# Antibody Fv variants against dihydroneopterin aldolase

The target was dihydroneopterin aldolase from Betaproteobacteria, an enzyme of folate biosynthesis.

Target sequence: MSTNTPHGHQTLTLQGLRFDANLGILEQEKTAPQPILVDAELNLGPQPLLPQDDDIFHVLDYRKVRRIIIDECTAEHVNLLESLIGKLAQRLLQLPGVRGVRVKIAKLEIFDDCEVAIRIEAGEW

The site centred on a helix carrying the basic residues Arg63, Lys64, Arg66 and Arg67, followed by Ile70, Asp71 and Thr74. Around it lay a loop from Ile56 to Asp61, a strand containing Phe19, and Arg91 on another helix.

Starting Fv: VH: QITLKESGPTLVKPTQTLTLTCTFSGFSISDSYLDISWIRQPPGKALEWLALIDYDDDKYNNPSLKSRLTVTKDTSKNQVVLTMTNMDPVDTATYYCARSDSFIPLDYWGQGTLVTVSS VL: DIQMTQSPSSLSTSVGDRVTITCRASQGVSNDLAWYQQKPGKAPKLLIYEASKLYSGVASRFSGSGSGTDFTFTISSLQPEDVATYFCQQHFIFPRTFGQGTKLEIK

Predicted complex (target, then binder):
């Protein structure tokens, strides 16, 4: 902590990431991808409010985070939302500087009148 | 100057294992957020993506060839190696390595190496 | 796997003409779509990434547009050196997939 720069709790968020995924145990789910919505928050812990020299070289790249979310959800068919979200949370927790994760995955087309979602919180918050 | 260069055999017999090496100059695979892909192109046909190894050693193989492909990275030699087992004449193609990241796809390619699979 | 379908498969036109090539993905790929140029005996060359962004050093007559499933590649005024085969590629999910290509020739 710099004596002249206060620190704040920083999170990286990806909200509203929507794509087709290979998920579910129903026969229609096994034969075609279905649309899901993923929200993620990554706790980066204390960070200076004014970072020294705009150096983002080692700052967590949100494009890598997006790629990980898409790849984990689309690489292979997964039967359970609970299994998928746990695997994704574990992978995101392993990223450098990530102290905690919150992830929500919603199936968007299971019912006409609601979404079915699971949410996980892991690590430090 | 950034370059990628494929090296390995140009003639392989059916059932043999192909090993191709991609050697990089002008950048280091250990010091960047870069991924390396292998792509092939049969004569006169479309490109087919084979495999990717990313900057932190996660590997992705084309499912149609998954059991046949192995990709490894040797950061000390600045190289990526593709191994493909049980070669068949249908695998005759020009093989390329190329770099990308999660943002800019396949911006630098090697010149390619033609691998012919025949008796 | 996401199938990428290009249209037309071949095209013959005159220098100075506007060229349009389309690419349709079997599932949405957001903007993770690239266009490559390949001349005979050469490796492909990246022209367009993120559907519409011109890669460094590429001539401004090349452009791309679209999102989701429907993408368009345009050459505003065809030049003799643009004779090549053009490919689209999605890099949204694995496996990465390419279109079958469009062979462009000059009459």
């Amino acid at each position: 902590m710099s004596t002249n720069t206060p620190h704040g709790h920083q999170t990286l968020t990806l909200q509203g990431l929507r794509f087709d995924a290979n998920l579910g145990i129903l026969e229609q789910e096994k034969t075609a991808p279905q649309p899901i919505l993923v929200d993620a928050e990554l706790n980066l812990g204390p960070q200076p409010l004014l970072p020294q020299d705009d150096d983002i070289f080692h700052v967590l790249d949100y494009r890598k985070v997006r790629r990980i979310i898409i790849d984990e959800c689309t690489a292979e068919h997964v039967n359970l939302l609970e299994s998928l979200i746990g695997k994704l949370a574990q992978r995101l927790l392993q990223l450098p500087g990530v102290r905690g994760v919150r992830v929500k995955i919603a199936k968007l087309e299971i019912f006409d009148d609601c979404e079915v979602a699971i949410r996980i919180e892991a690590g430090e918050w | 100057q950034i370059t990628l260069k494929e090296s390995g055999p140009t003639l392989v017999k059916p059932t043999q294992t192909l090993t191709l090496t991609c050697t990089f100059s002008g950048f280091s695979i250990s010091d960047s957020y870069l991924d390396i892909s292998w792509i092939r192109q049969p004569p006169g046909k479309a490109l087919e993506w084979l495999a990717l190894i990313d900057y932190d050693d996660d590997k992705y193989n084309n499912p149609s060839l998954k059991s046949r492909l192995t990709v490894t990275k040797d950061t000390s030699k600045n190289q990526v190696v593709l191994t493909m087992t049980n070669m068949d004449p249908v695998d005759t193609a020009t093989y390329y390595c190329a770099r990308s990241d999660s943002f800019i796809p396949l911006d630098y390619w090697g010149q390619g190496t033609l691998v012919t699979v025949s008796s | 796997d996401i199938q990428m379908t290009q249209s037309p498969s071949s095209l013959s036109t005159s220098v100075g003409d506007r060229v349009t090539i389309t690419c349709r993905a079997s599932q949405g790929v957001s903007n993770d779509l690239a266009w490559y140029q390949q001349k005979p005996g050469k490796a492909p060359k990246l022209l367009i990434y993120e559907a519409s962004k011109l890669y460094s050093g590429v001539a401004s007559r090349f452009s791309g547009s679209g999102s989701g499933t429907d993408f368009t590649f345009t050459i505003s005024s065809l030049q003799p050196e643009d004779v090549a085969t053009y490919f689209c590629q999605q890099h949204f999910i694995f496996p990465r997939t390419f279109g079958q290509g469009t062979k462009l020739e000059i009459k």

Numbering is sequential along each chain. Binder residues are marked VH or VL, and unmarked residues belong to the target. All structures and binding outcomes described here came from a predictive model, not from measurement. Each mutant was made from and compared with the parent, meaning the best design up to that point.

## 1. VH D31S and VL S30N/D32N/R96G

Together, VH D31S and VL S30N/D32N/R96G left predicted binding about unchanged, and the parent was kept. In CDR-L1, VL Asn32 replaced a salt bridge to Arg66 with a hydrogen bond, while VL Asn30 hydrogen-bonded to the Arg18 backbone. The other two positions had made only marginal contact. The new bonds, with added packing of VH Phe103 on Tyr62, may have offset the lost charge pair.

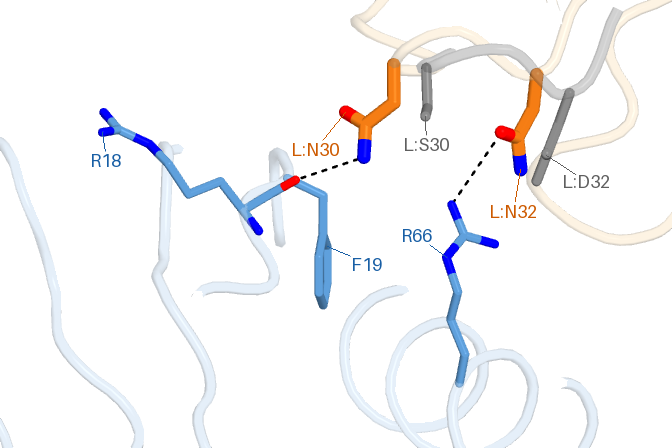
VL S30N/D32N near Arg18, Phe19 and Arg66, with old side chains gray, new ones orange and target residues blue. Only one of the repeated predictions is pictured each time, with dashes for its possible hydrogen bonds; only those that persist from model to model count as bonds in the text.

## 2. VL F92W

VL F92W was expected to reduce affinity and was dropped. VL Phe92 in CDR-L3 had rested against Phe19 and Ile70, whereas the mutant could not be placed reliably. The larger indole may have fitted this hydrophobic patch poorly.

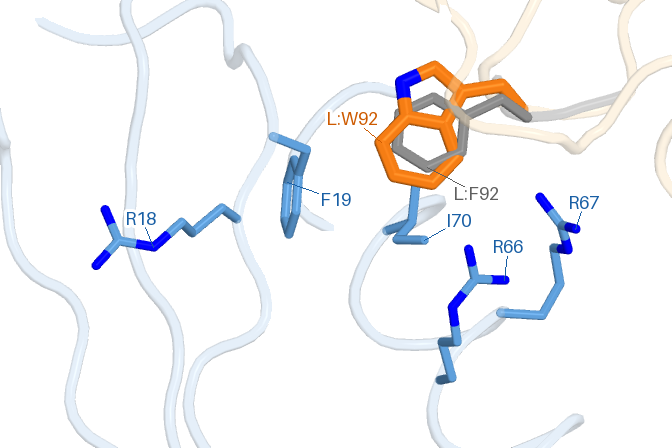
VL F92W beside Phe19, Arg66, Arg67 and Ile70.

## 3. VH D56I

Predicted binding was weaker with VH D56I, so the parent stayed. VH Asp56 in CDR-H2 had formed a salt bridge with Lys64, which isoleucine cannot do. That loss was the likely cause, although the mutant gave no dependable pose to inspect.

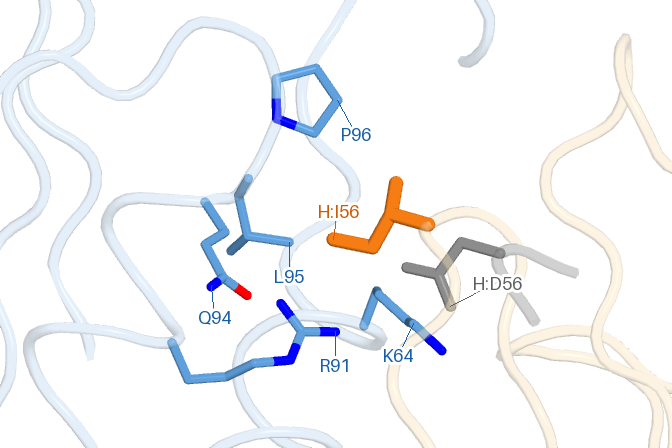
VH D56I with Lys64, Arg91 and Gln94 to Pro96.

## 4. VH Y33R

VH Y33R was predicted to be advantageous, and this mutant became the parent. The CDR-H1 tyrosine had only grazed Phe57, but the arginine packed against it, as a flat, cationic group often does with an aromatic ring. The pose also shifted, bringing VH Ser32 onto Pro96, VH Tyr55 onto Leu95 and VH Asp54 into a salt bridge with Arg91. The benefit may therefore have been spread across the interface.

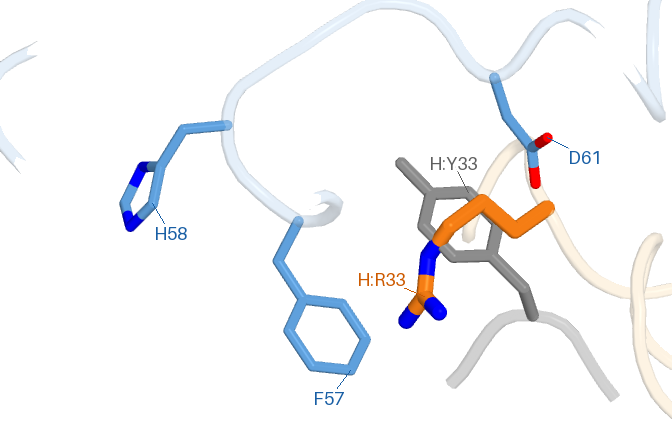
VH Y33R next to Phe57, His58 and Asp61.

## 5. VH S32T/R33N/D58L and VL R96I

By the model, the mutant carrying VH S32T/R33N/D58L and VL R96I was far less likely to bind, and it was discarded. In the parent, VH Ser32 and VH Arg33 had packed on Pro96 and Phe57, VH Asp58 had paired with Lys87 and Arg91, and VL Arg96 with Asp71. Removing these salt bridges plausibly hurt, but no trustworthy pose emerged and no single change could be blamed.

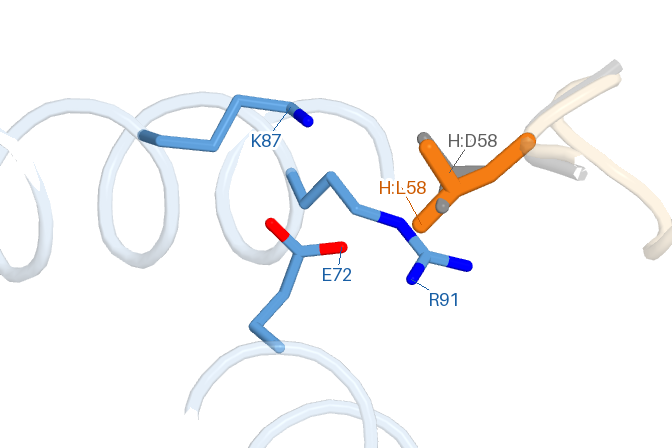
VH D58L near Glu72, Lys87 and Arg91, with the mutant laid onto the parent's pose.

## 6. VL F92E

VL F92E was predicted to be severely damaging and was not kept. The phenylalanine had packed against Ile70, and the mutant's position on the target was uncertain. Placing a carboxylate against a hydrophobic surface probably cost more than the nearby arginines could repay.

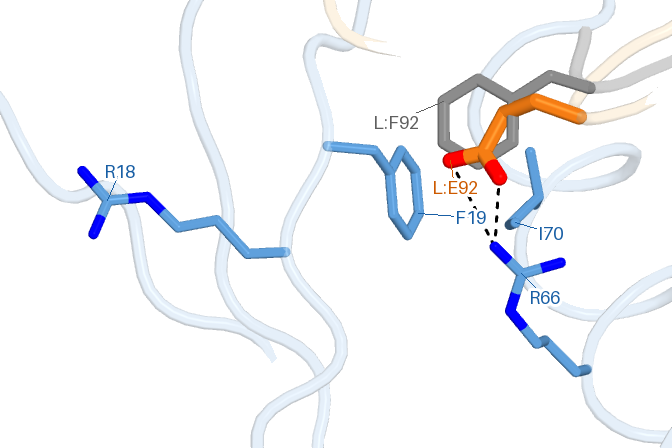
VL F92E among Arg18, Phe19, Arg66 and Ile70.

## 7. VH S32G

Predicted binding improved with VH S32G, which was carried forward. The serine had packed on Pro96, while the glycine merely brushed Phe57. In a shifted pose, neighbouring VH Arg33 hydrogen-bonded to the backbones of Ile56 and Val59 and packed on Asp61, and CDR-H2 gave up contacts with Arg91 and Leu95. Glycine's small size or flexibility may have let the arginine settle against the target loop.

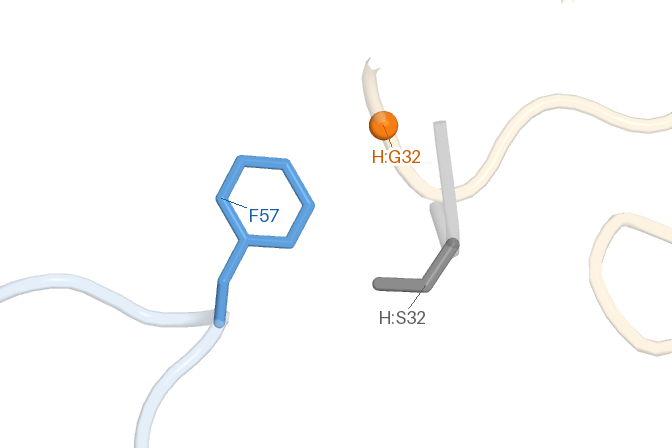
VH S32G near Phe57, with the old binder laid onto the new pose.

## 8. VL F94D

VL F94D was predicted to be tolerated but brought no gain, so the parent stood. The CDR-L3 ring had lain against Arg67 and Asp71, whereas the aspartate put a like charge close to Asp71. Arg67 lost its salbridge partner VH Asp35 but gained hydrogen bonds to the backbones of VL His91 and VL Phe92, which may have compensated.

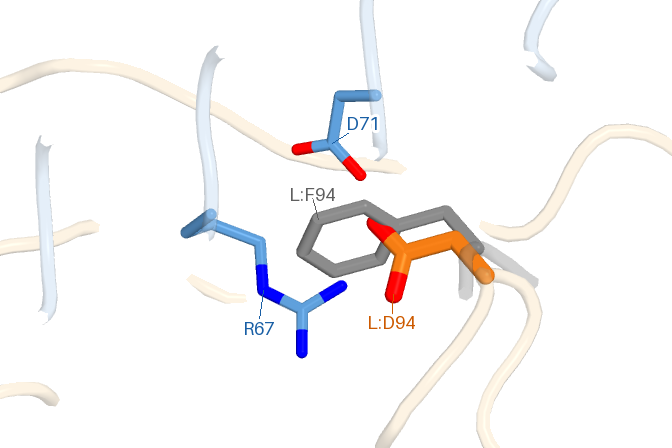
VL F94D facing Arg67 and Asp71.

## 9. VH S102T

With VH S102T, predicted binding was much weaker, and the parent was retained. This CDR-H3 residue moved its packing from Arg63 to Lys64. VH Arg33 also lost its packing on Phe57, and VL Lys53 came near the like-charged Arg63. These indirect effects may have mattered more than the added methyl group itself.

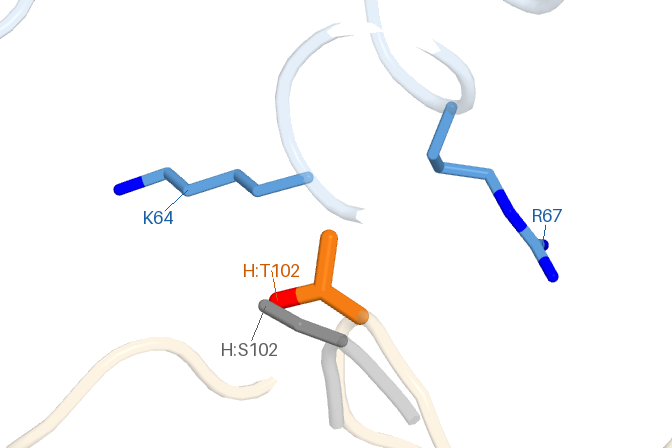
VH S102T near Lys64 and Arg67, with the old binder laid onto the new pose.

## 10. VH S102W

VH S102W reduced predicted binding and was set aside. Where serine had packed on Arg63, tryptophan reached Ile56, Asp61 and Arg63 and added a backbone hydrogen bond to Arg63. These broader contacts did not explain the result.

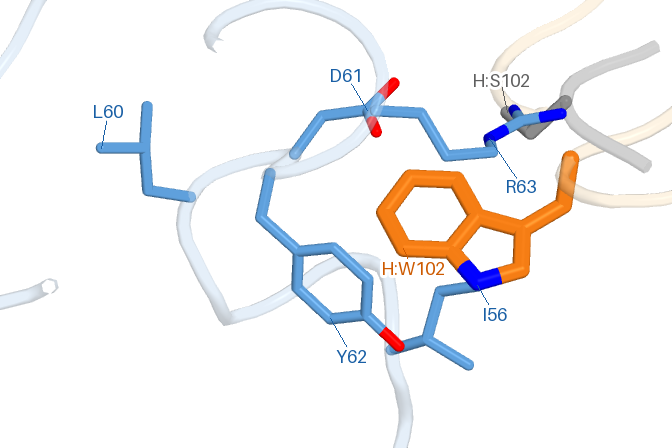
VH S102W with Ile56 and the stretch from Leu60 to Arg63.

## 11. VH D54Y

VH D54Y was expected to reduce affinity sharply and was rejected. The CDR-H2 aspartate had formed salt bridges with Lys64 and Arg67. Tyrosine instead packed on Lys64 and hydrogen-bonded to Asp71, in a shifted pose that cost VH Arg33 its contacts with Ile56, Phe57 and Asp61. New interactions, including a salt bridge from VH Asp56 to Arg91, apparently could not make up for these losses.

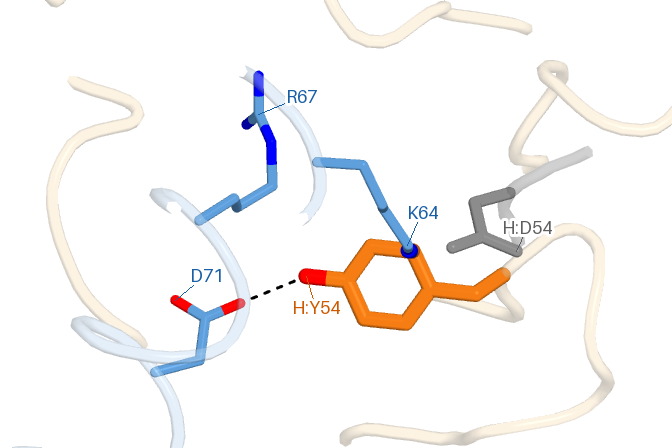
VH D54Y beside Lys64, Arg67 and Asp71.

## 12. VH D58L and VL G28D/D32N/F94W

Combining VH D58L with VL G28D/D32N/F94W greatly reduced predicted binding, leaving the parent in place. The changes removed the charges that paired VH Asp58 with Lys64 and VL Asp32 with Arg66, enlarged the ring against Arg67 and Asp71, and put an acid near Asp20. No reliable complex was obtained. VL D32N had been tolerated within mutant 1, so it seemed unlikely to be the sole cause.

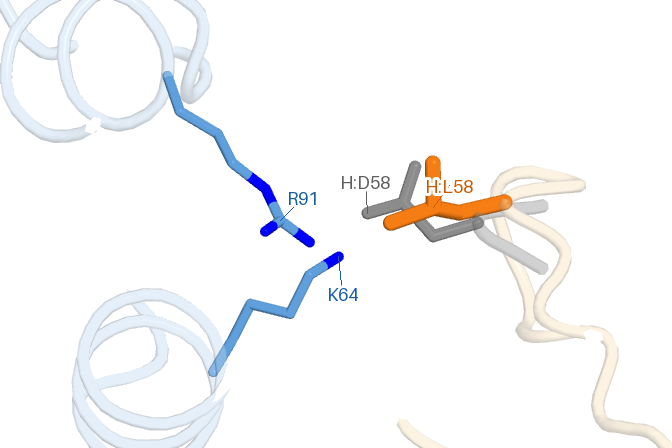
VH D58L near Lys64 and Arg91, with the mutant superimposed on the parent's pose.

## 13. VH G32M/Y55N/D58L and VL D32E

The model judged VH G32M/Y55N/D58L with VL D32E highly damaging, and none of these changes was kept. In the parent, VH Gly32 had sat near Phe57, VH Tyr55 had hydrogen-bonded to Asp61, and VH Asp58 and VL Asp32 had paired with Lys64 and Arg66. The mutant's pose was unresolved. Every mutant containing VH D58L fared much worse, suggesting that this acid mattered, but the change was never tested alone.

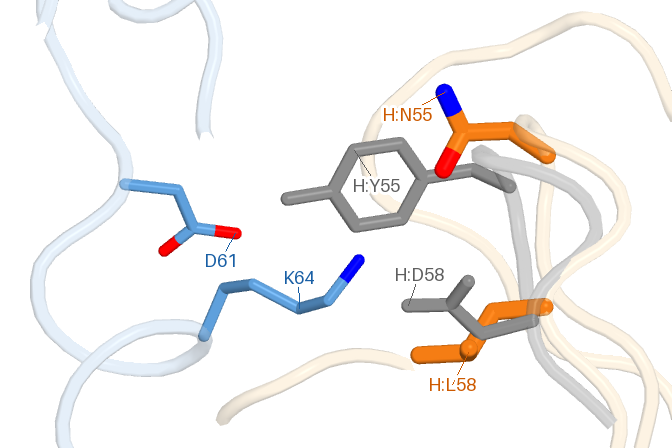
VH Y55N/D58L near Asp61 and Lys64, with the mutant laid onto the parent's pose.

## 14. VH S102T/F103H/D107H and VL N31L

VH S102T/F103H/D107H with VL N31L was expected to enhance affinity, and all four changes entered the parent. In CDR-H3, VH His103 preserved the phenylalanine's packing on Arg63, while VH Thr102 only skimmed Ile56 and Arg63. Neither VH position 107 nor VL position 31 made steady target contact before or after. The contacts did not account for the gain. Because VH S102T alone had been strongly unfavorable, its effect appeared to depend on the accompanying changes.

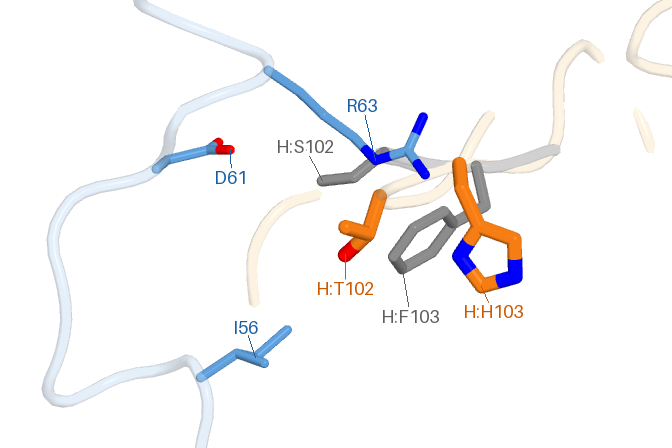
VH S102T/F103H alongside Ile56, Asp61 and Arg63.

## 15. VH Y60W

Predicted binding was essentially unchanged by VH Y60W, and the tyrosine stayed. Both rings at this CDR-H2 position packed on Arg67 and Asp71. Tryptophan hydrogen-bonded to Asp71 instead of Arg91, and VH Asp54 lost its salt bridge with Arg67. The preserved aromatic packing may have made the exchange tolerable.

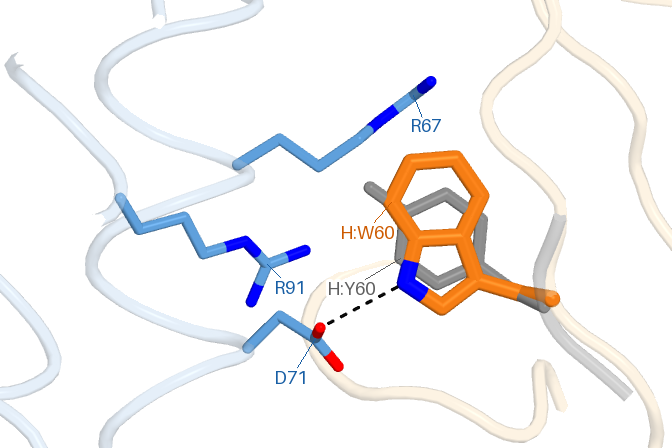
VH Y60W with Arg67, Asp71 and Arg91.

## 16. VH L52A/Y55R/T102W and VL F92L

VH L52A/Y55R/T102W with VL F92L gave far weaker predicted binding and was not adopted. VH Tyr55 had bonded to and packed on Asp61, and VL Phe92 had covered Phe19, Arg66 and Ile70, while the other two residues made only light contact. Losing both rings was a plausible cause, though the mutant could not be positioned with confidence and the changes were not separated.

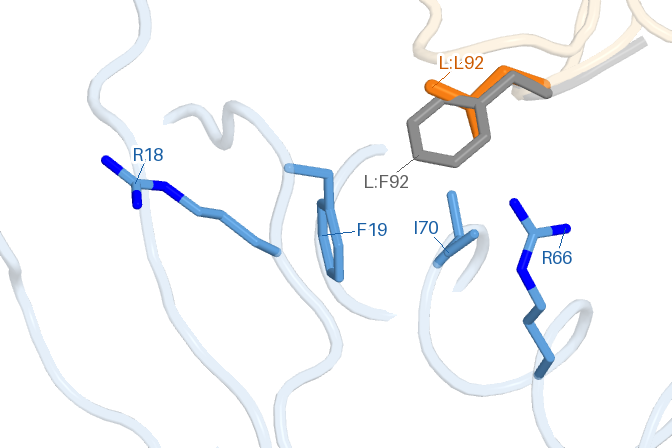
VL F92L near Arg18, Phe19, Arg66 and Ile70.

## The best design and what the target favored

Mutant 14 was the best overall, carrying VH S32G/Y33R/S102T/F103H/D107H and VL N31L. Its predicted binding was far stronger than that of the starting Fv, and its interface was modelled with moderate confidence.

Final Fv: VH: QITLKESGPTLVKPTQTLTLTCTFSGFSISDGRLDISWIRQPPGKALEWLALIDYDDDKYNNPSLKSRLTVTKDTSKNQVVLTMTNMDPVDTATYYCARSDTHIPLHYWGQGTLVTVSS VL: DIQMTQSPSSLSTSVGDRVTITCRASQGVSLDLAWYQQKPGKAPKLLIYEASKLYSGVASRFSGSGSGTDFTFTISSLQPEDVATYFCQQHFIFPRTFGQGTKLEIK

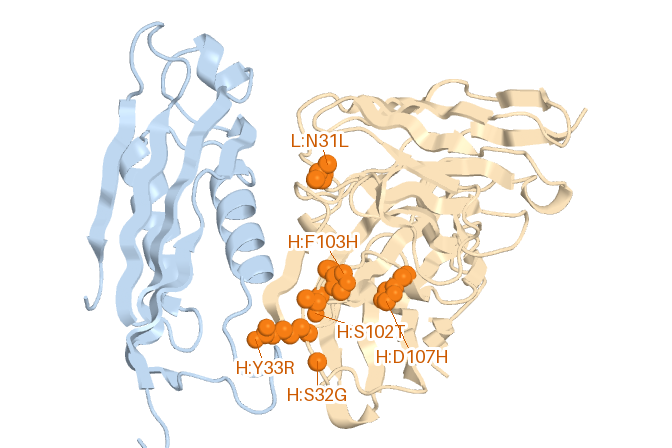
The whole final complex, with the target pale blue, the binder pale orange and side chains that differ from the start shown as orange spheres.

The predictions favored acidic side chains facing the basic helix: VH Asp35, VH Asp54, VH Asp56 and VH Asp58 around Lys64 and Arg67, VL Asp32 at Arg66, and VL Glu50 at Arg63. At the Ile56 to Asp61 loop, they favored VH Arg33 with glycine preceding it. Rings supplied much of the packing, with VL Phe92 on Phe19 and Ile70, VH Tyr55 on Asp61, VH His103 on Arg63, and tyrosine or tryptophan at VH position 60 over Arg67 and Asp71. The ring at VL position 94 appeared less essential, since aspartate was tolerated there.

The predictions argued against hydrophobic or aromatic replacements for the CDR-H2 acids, most directly at VH positions 54 and 56, and against a bulkier or acidic residue at VL position 92. At VH position 102 they disfavored tryptophan and supported threonine only alongside the other changes of mutant 14.